Researcher: A phenylalanine on a helix, set among serines and acidic residues, marks this site on a DUF6547 family protein from Clostridium. The binder is a nanobody, and both chains are numbered sequentially, without an antibody numbering scheme.

Target sequence: MEKGLLYYKEFIDKLVDMSKSCTDANNIKNGSYPKVAVYQNMNAILEKLSQEERQVLSDSIQSCYSSAVFDVLSYLEWLSCCRNMQISIDGEILSSSTFEGFSDDFIGRSNDWEWPK

Starting nanobody: EVQLVESGGGLVQAGGSLGLSCSASGLIPGALFNGWYRQAPGKQREFVARIARFGLIFYADTVKGRFTISRDNAKNTVYLQMNSLKPEDTAVYYCSSLVTVNEEYWGQGTLVTVSS

Folding the sequences together gives this model.
């Protein structure tokens, strides 16, 4: 296995972790943003919502956040397959064509699929 | 409830053309992508074509130049125009819609048979 394959797997898995770590979704679910002026109006709104309503809104925001990561990866995949874009880390070209491509690999890893051995 | 329904399959001679459509009831506009896949007997399902929500289009190498995917958002319908058909294009064709990172829907499939 070349370093390019290892770095590719790490690249996808890091993006999956980032896509699941939406701080806005967590703040909404837990009922508050930090108590500073910029969030005053949002905190006032959250105080009026039930826990069930906050969970519904939180799930929507988390879904939107994850979908944005997918959209970026879909564009990178298009550039890779149709414009011959390559990404390198420390001089090693990522082996992005080995599996299903940026966006499909992101979907698979987001849904607990295992990297092929 | 999202339901995808393929239509347009049938029997066609090699070199011919066929247009598939995929209509959705309850489909949410702005799905992350809509796509076509196919499965020949005894083979795994394979990617054919995809259109992402910002208009990026992908084709499998085996269909490039012969097939065209398009989408009519007003009709909530995705099309696959298949030209210069070959016997190896014989398969059940499925449309799909990825609505969120965790929610993908599939049609029941439509059979395309290309005779020599």
């Amino acid at each position: 296995m070349e370093k390019g394959l290892l770095y590719y797997k790490e690249f996808i898995d890091k993006l999956v972790d980032m896509s699941k770590s939406c701080t806005d979704a967590n703040n909404i679910k837990n009922g508050s943003y930090p108590k500073v002026a910029v969030y005053q109006n949002m905190n006032a709104i959250l105080e009026k919502l039930s826990q069930e309503e906050r969970q519904v809104l939180s799930d929507s925001i988390q879904s939107c956040y994850s979908s944005a990561v997918f959209d970026v990866l879909s564009y990178l995949e298009w550039l890779s397959c149709c414009r011959n874009m390559q990404i390198s880390i420390d001089g090693e070209i990522l082996s992005s064509s080995t599996f299903e491509g940026f966006s499909d690999d992101f979907i698979g890893r987001s849904n607990d699929w295992e990297w092929p051995k | 409830e999202v339901q995808l329904v393929e239509s347009g399959g049938g029997l066609v001679q090699a070199g011919g053309s066929l247009g598939l459509s995929c209509s959705a009831s309850g489909l949410i506009p702005g799905a992350l992508f809509n796509g076509w896949y196919r499965q020949a007997p005894g083979k795994q399902r394979e990617f054919v074509a995809r259109i992402a929500r910002f208009g990026l289009i992908f084709y499998a190498d085996t269909v490039k130049g012969r097939f065209t995917i398009s989408r009519d958002n007003a009709k909530n319908t995705v099309y696959l125009q298949m030209n210069s058909l070959k016997p190896e294009d014989t398969a059940v064709y499925y449309c799909s819609s990825l609505v969120t990172v965790n929610e993908e829907y599939w049609g029941q499939g439509t059979l395309v048979t290309v005779s020599s």

How do they meet?

Modeller: All structures and binding changes here are computed predictions, not measurements. The binder's CDR1 lies against that phenylalanine, the target's Phe70. CDR2 covers the target's Asp71 to Cys81 and reaches Asp104, while CDR3 meets Ser66, Phe70, Phe106, Ile107 and Asn111. Each variant is compared with the parent sequence, the best so far, and replaces it only by outperforming it.

Researcher: What happens with F54N and N102F in the binder?

Modeller: Predicted affinity is lower. In the parent sequence, Phe54 in CDR2 rests against the target's Asp71, and Asn102 in CDR3 hydrogen-bonds to the target's Asn111. A phenyl side chain cannot make that bond, but the variant has no reliable modelled placement, so neither substitution can be singled out.

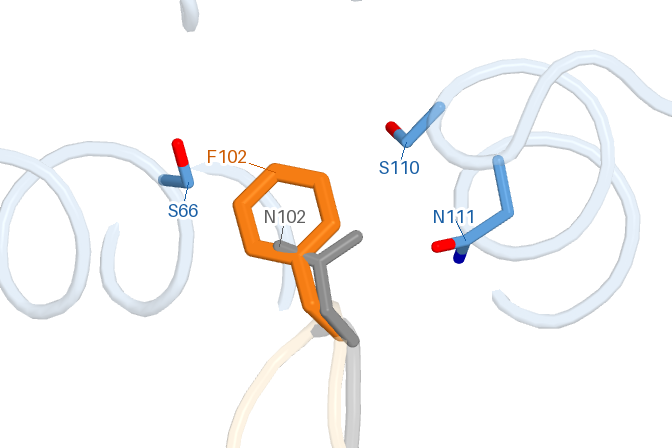
N102F beside the target's Ser66, Ser110 and Asn111, with the old side chain gray, the new one orange and target residues blue. Only one of the repeated predictions is pictured each time, with dashes for its possible hydrogen bonds; some don't hold up in repeat predictions, and the text doesn't count them.

Researcher: And L32Q with V101L?

Modeller: This pair underperforms in silico. Leu32 in CDR1 normally lies on the target's Ser67 and Phe70, and Val101 in CDR3 fits against its Ser66, Phe106 and Ile107. Added polarity or bulk might disturb these largely greasy contacts, though the variant's position is too uncertain to tell.

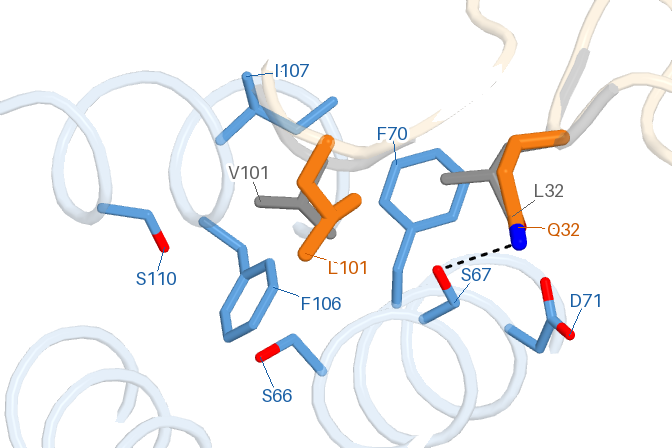
L32Q and V101L near the target's Ser67, Phe70, Phe106 and Ile107.

Researcher: What about L98G and T100R, both in CDR3?

Modeller: Predicted affinity is about the same. Glycine gives up Leu98's packing on the target's Phe70 and Ile107, and Arg100, like the threonine before it, only grazes the target. The binder's Leu56 picks up the target's Ser74. Leu98 therefore seems dispensable.

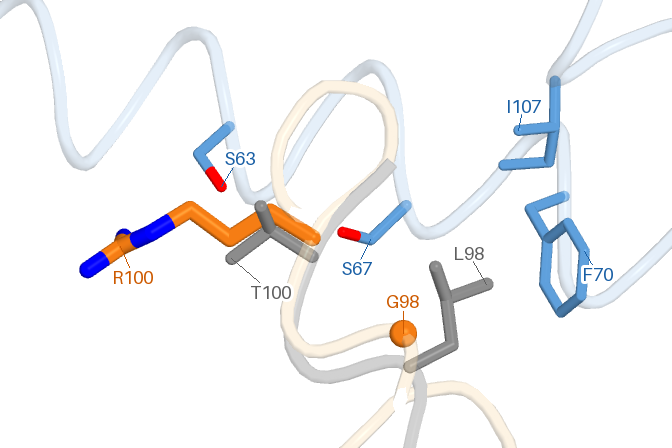
L98G and T100R with the target's Ser63, Ser67, Phe70 and Ile107.

Researcher: How do F33Y and F54W fare?

Modeller: They match the parent sequence in silico. Tyr33 in CDR1 still sits on the target's Phe70, and Trp54 on its Asp71. The larger aromatics apparently fit without finding new partners.

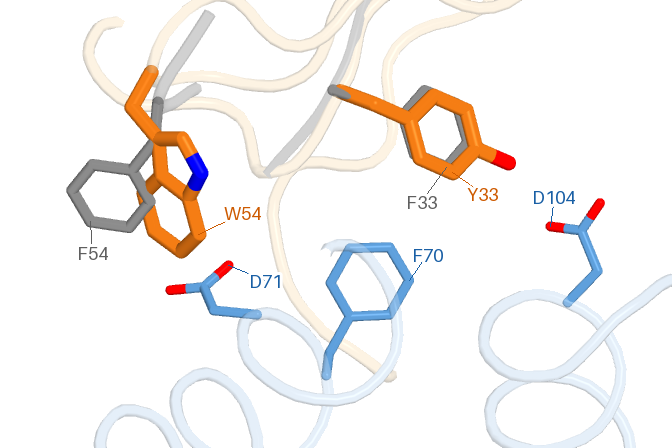
F33Y and F54W near the target's Phe70, Asp71 and Asp104.

Researcher: Suppose CDR2 takes R53H and F54Y.

Modeller: Predicted affinity is lower, and no dependable arrangement of the complex emerges. The parent's Arg53 forms a salt bridge with the target's Asp71, which a shorter, mostly neutral histidine would struggle to keep. That is a plausible cause, but Tyr54 arrives with it.

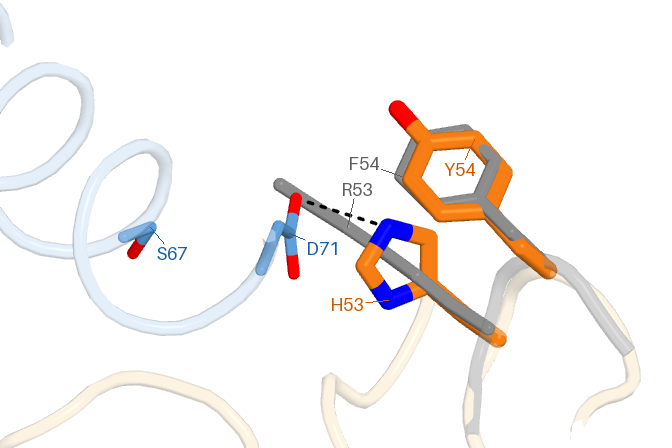
R53H and F54Y beside the target's Ser67 and Asp71.

Researcher: What do R50K and A52N do in that loop?

Modeller: The variant outperforms in silico and becomes the parent sequence. Arg50 paired with the target's Asp104; Lys50 keeps that salt bridge, adds one to Glu77 and hydrogen-bonds to Ser103. Where Ala52 merely brushed the target's Ser74, Asn52 hydrogen-bonds to it. Both suit this acidic, hydroxyl-rich patch, and the credit cannot be divided.

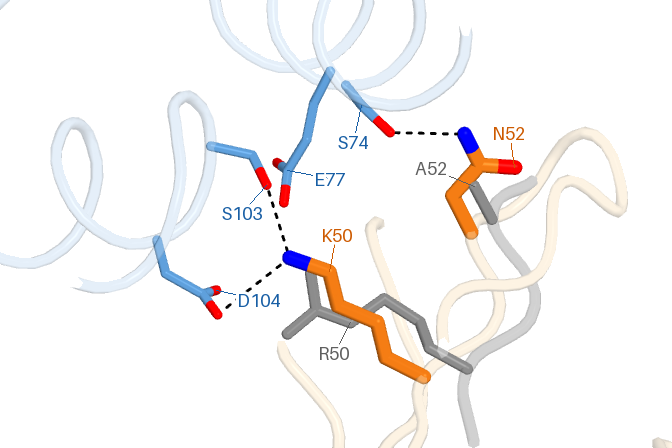
R50K and A52N among the target's Ser74, Glu77, Ser103 and Asp104.

Researcher: And L98K with N102T?

Modeller: There is no real change in predicted affinity. Lys98 leaves the target's Phe70, keeps Ile107 and forms a salt bridge with Asp104, while Thr102 loses the hydrogen bond to the target's Asn111. Gain and loss may cancel, or both may be small.

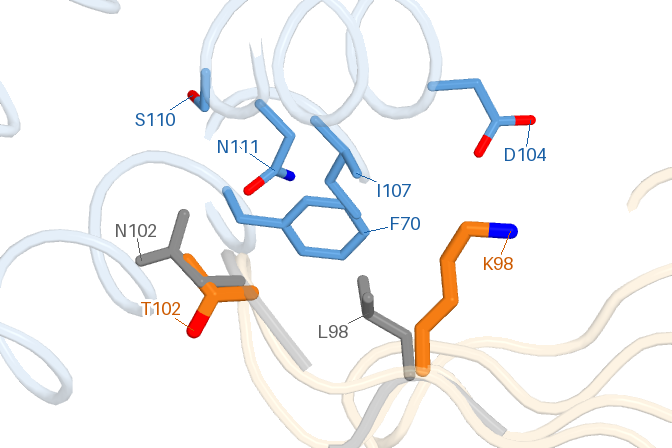
L98K and N102T with the target's Phe70, Asp104, Ile107 and Asn111.

Researcher: What follows from F54T and L98Y?

Modeller: Together they underperform in silico. Thr54 no longer rests on the target's Asp71, and Tyr98 keeps Ile107 but not Phe70. The target's Ile107 also gains the binder's Phe33 as a neighbour and loses Val101. The new ring may crowd CDR3, though the lost packing at 54 could matter too.

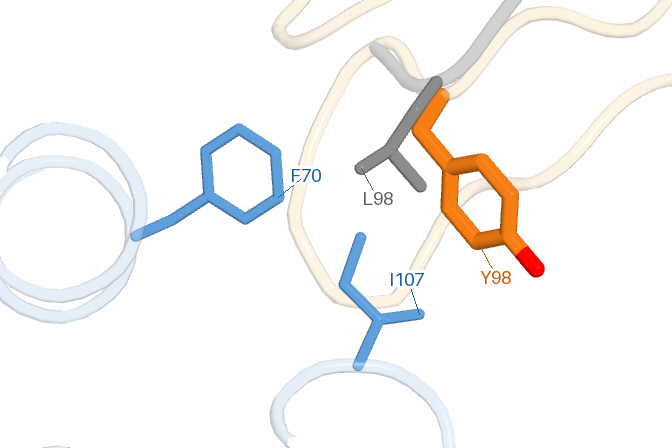
L98Y beside the target's Phe70 and Ile107.

Researcher: What does R53N do alone?

Modeller: Predicted affinity is lower. The salt bridge to the target's Asp71 disappears, and Asn53 finds no lasting contact. This isolates position 53, and suggests that arginine's reach and positive charge matter there.

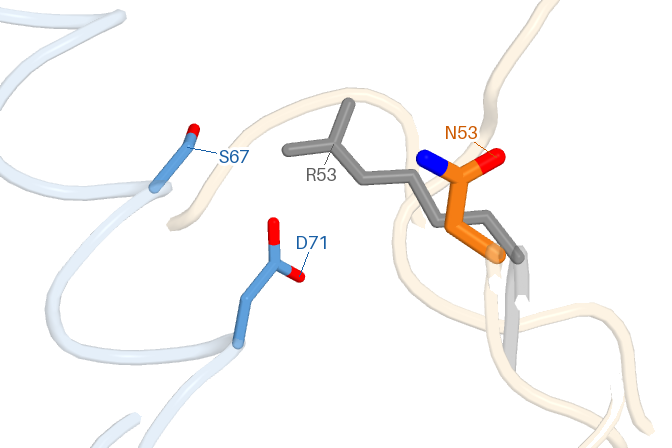
R53N near the target's Ser67 and Asp71.

Researcher: How about K50H and T100N?

Modeller: The variant is level with its parent in silico. His50 gives up lysine's bonds to the target's Glu77, Ser103 and Asp104, and Asn100 stays peripheral. The binder's Phe58 loses the target's Trp78, but framework Tyr37 gains a hydrogen bond to Asp104, perhaps compensating. Lys50 is apparently replaceable.

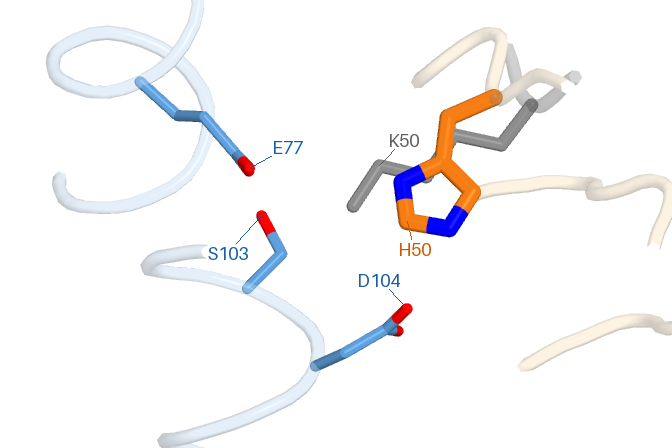
K50H with the target's Glu77, Ser103 and Asp104.

Researcher: And F54R by itself?

Modeller: Predicted affinity holds steady. An arginine might be expected to pair with the target's Asp71, yet it only skims the residue that Phe54 lay against. An aromatic ring thus seems optional here, and a nearby charge does not guarantee a salt bridge.

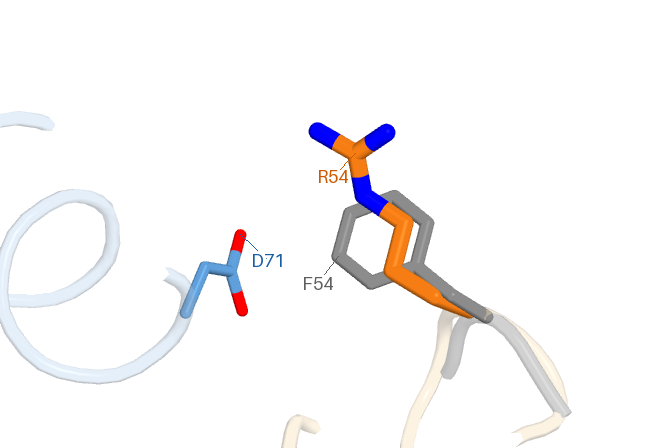
F54R beside the target's Asp71.

Researcher: What if R53N is combined with F58Y?

Modeller: That underperforms in silico, with no trustworthy placement on the target. The parent's Phe58, in CDR2, lies on the target's Glu77 and Trp78. Since removing Arg53 already lowers predicted affinity, this says little about tyrosine at 58.

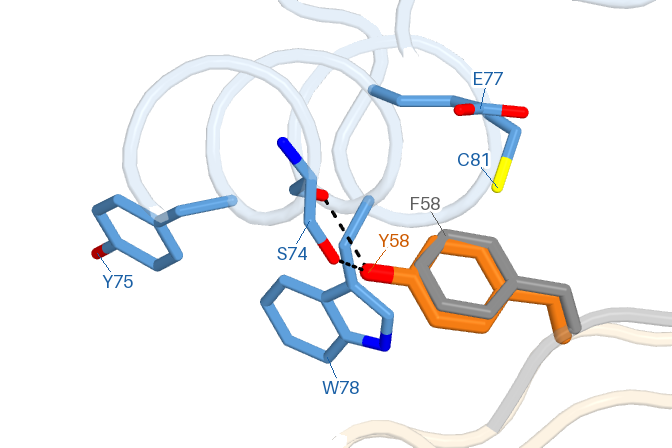
F58Y near the target's Glu77, Trp78 and Cys81.

Researcher: What is the result for L56K and L98F?

Modeller: Predicted affinity is lower. Leu56 in CDR2 spans the target's Tyr75 and Trp78, whereas lysine keeps only Trp78, perhaps because a charged tip suits that aromatic surface poorly. Phe98 repeats the Tyr98 pattern: it loses the target's Phe70, and the binder's Val101 comes off Ile107. Either substitution could be responsible.

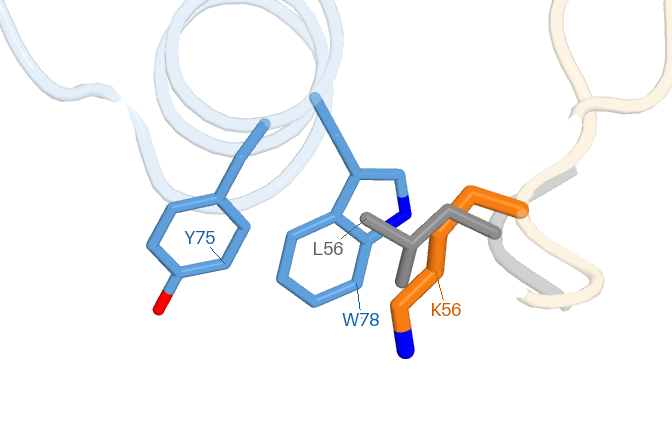
L56K against the target's Tyr75 and Trp78.

Researcher: What about F33Q in CDR1?

Modeller: Predicted affinity is much higher, and this becomes the parent sequence. Gln33 still lies against the target's Phe70, as phenylalanine did, but also hydrogen-bonds to Asp104. The position borders both an aromatic and a polar surface, and glutamine's flexible chain and amide tip probably serve both. Tyrosine, also polar at its tip, made no such bond.

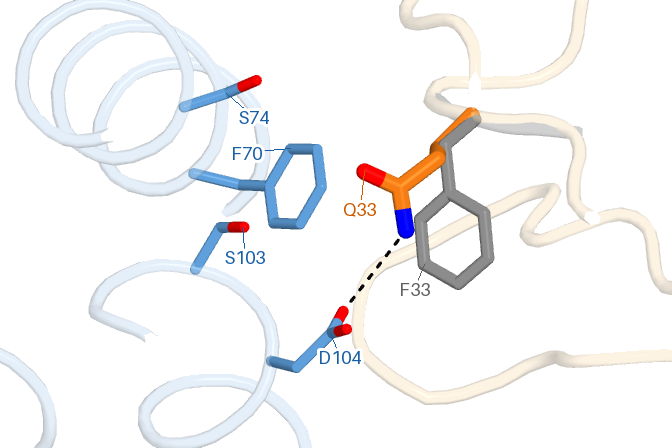
F33Q among the target's Phe70, Ser74, Ser103 and Asp104.

Researcher: And L56M with E104I?

Modeller: The prediction is essentially unchanged. Met56 covers the target's Tyr75 and Trp78 just as leucine does, consistent with a need for nonpolar packing. The binder's position 104, in CDR3, makes no persistent contact as either glutamate or isoleucine.

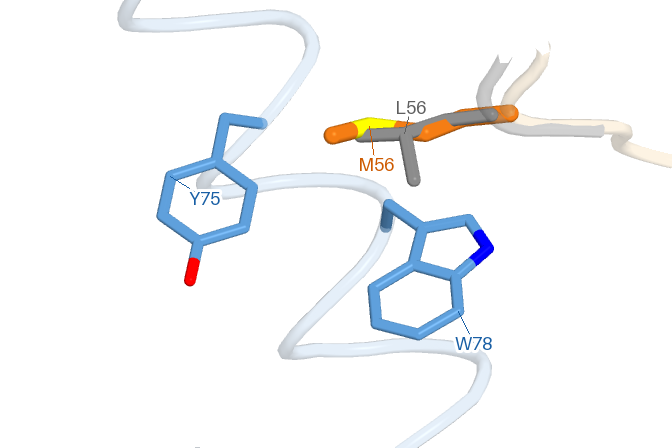
L56M against the target's Tyr75 and Trp78.

Researcher: How do F58W and L98A compare?

Modeller: They outperform in silico and are carried forward. Trp58 keeps phenylalanine's packing on the target's Glu77, Trp78 and Cys81 and adds a hydrogen bond to Glu77, which an indole NH makes possible. Ala98 loses the target's Phe70 and hardly reaches Ile107, which the binder's Val101 also leaves. Meanwhile the binder's Gln33 gains hydrogen bonds to the target's Ser74 and Ser103, and Tyr37 to Asp104. Alanine may make room for this, but neither substitution is tested alone.

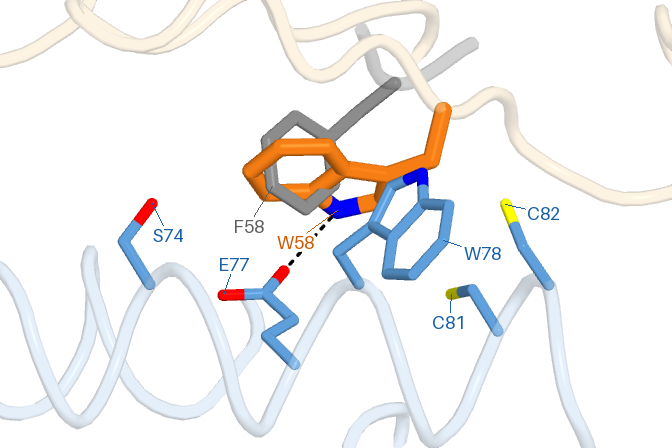
F58W beside the target's Glu77, Trp78 and Cys81.

Researcher: Which design is best overall?

Modeller: That variant, carrying F33Q, R50K, A52N, F58W and L98A. Its predicted affinity is far higher than at the start, and its interface is modelled with confidence.

Final nanobody: EVQLVESGGGLVQAGGSLGLSCSASGLIPGALQNGWYRQAPGKQREFVAKINRFGLIWYADTVKGRFTISRDNAKNTVYLQMNSLKPEDTAVYYCSSAVTVNEEYWGQGTLVTVSS

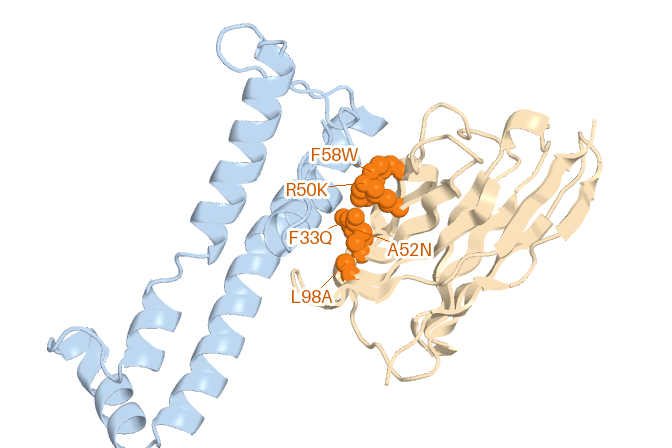
The final complex, with the target pale blue, the binder pale orange and side chains that differ from the start as orange spheres.

Researcher: So what does this target want from a binder?

Modeller: The predictions favor nonpolar packing combined with polar groups that reach the target's acids and serines. The clearest evidence is for the binder's Gln33, which lies on the target's Phe70 while hydrogen-bonding nearby, and Arg53, paired with the target's Asp71.

With less direct support, they favor Lys50 between the target's Glu77 and Asp104, Asn52 at its Ser74, leucine or methionine at 56 over its Tyr75 and Trp78, and Trp58 for packing plus a bond to Glu77. The binder's Leu32, Val101 and Asn102 hold the remaining contacts around the target's Phe70, Phe106 and Asn111. Binder positions 54, 100 and 104 tolerate some change, and 98 can be small.

Above all, avoid removing Arg53. Be wary too of aromatics at 98 or 102, lysine at 56, small polar residues at 54, glutamine at 32 and leucine at 101, although each underperforms in silico only alongside another substitution.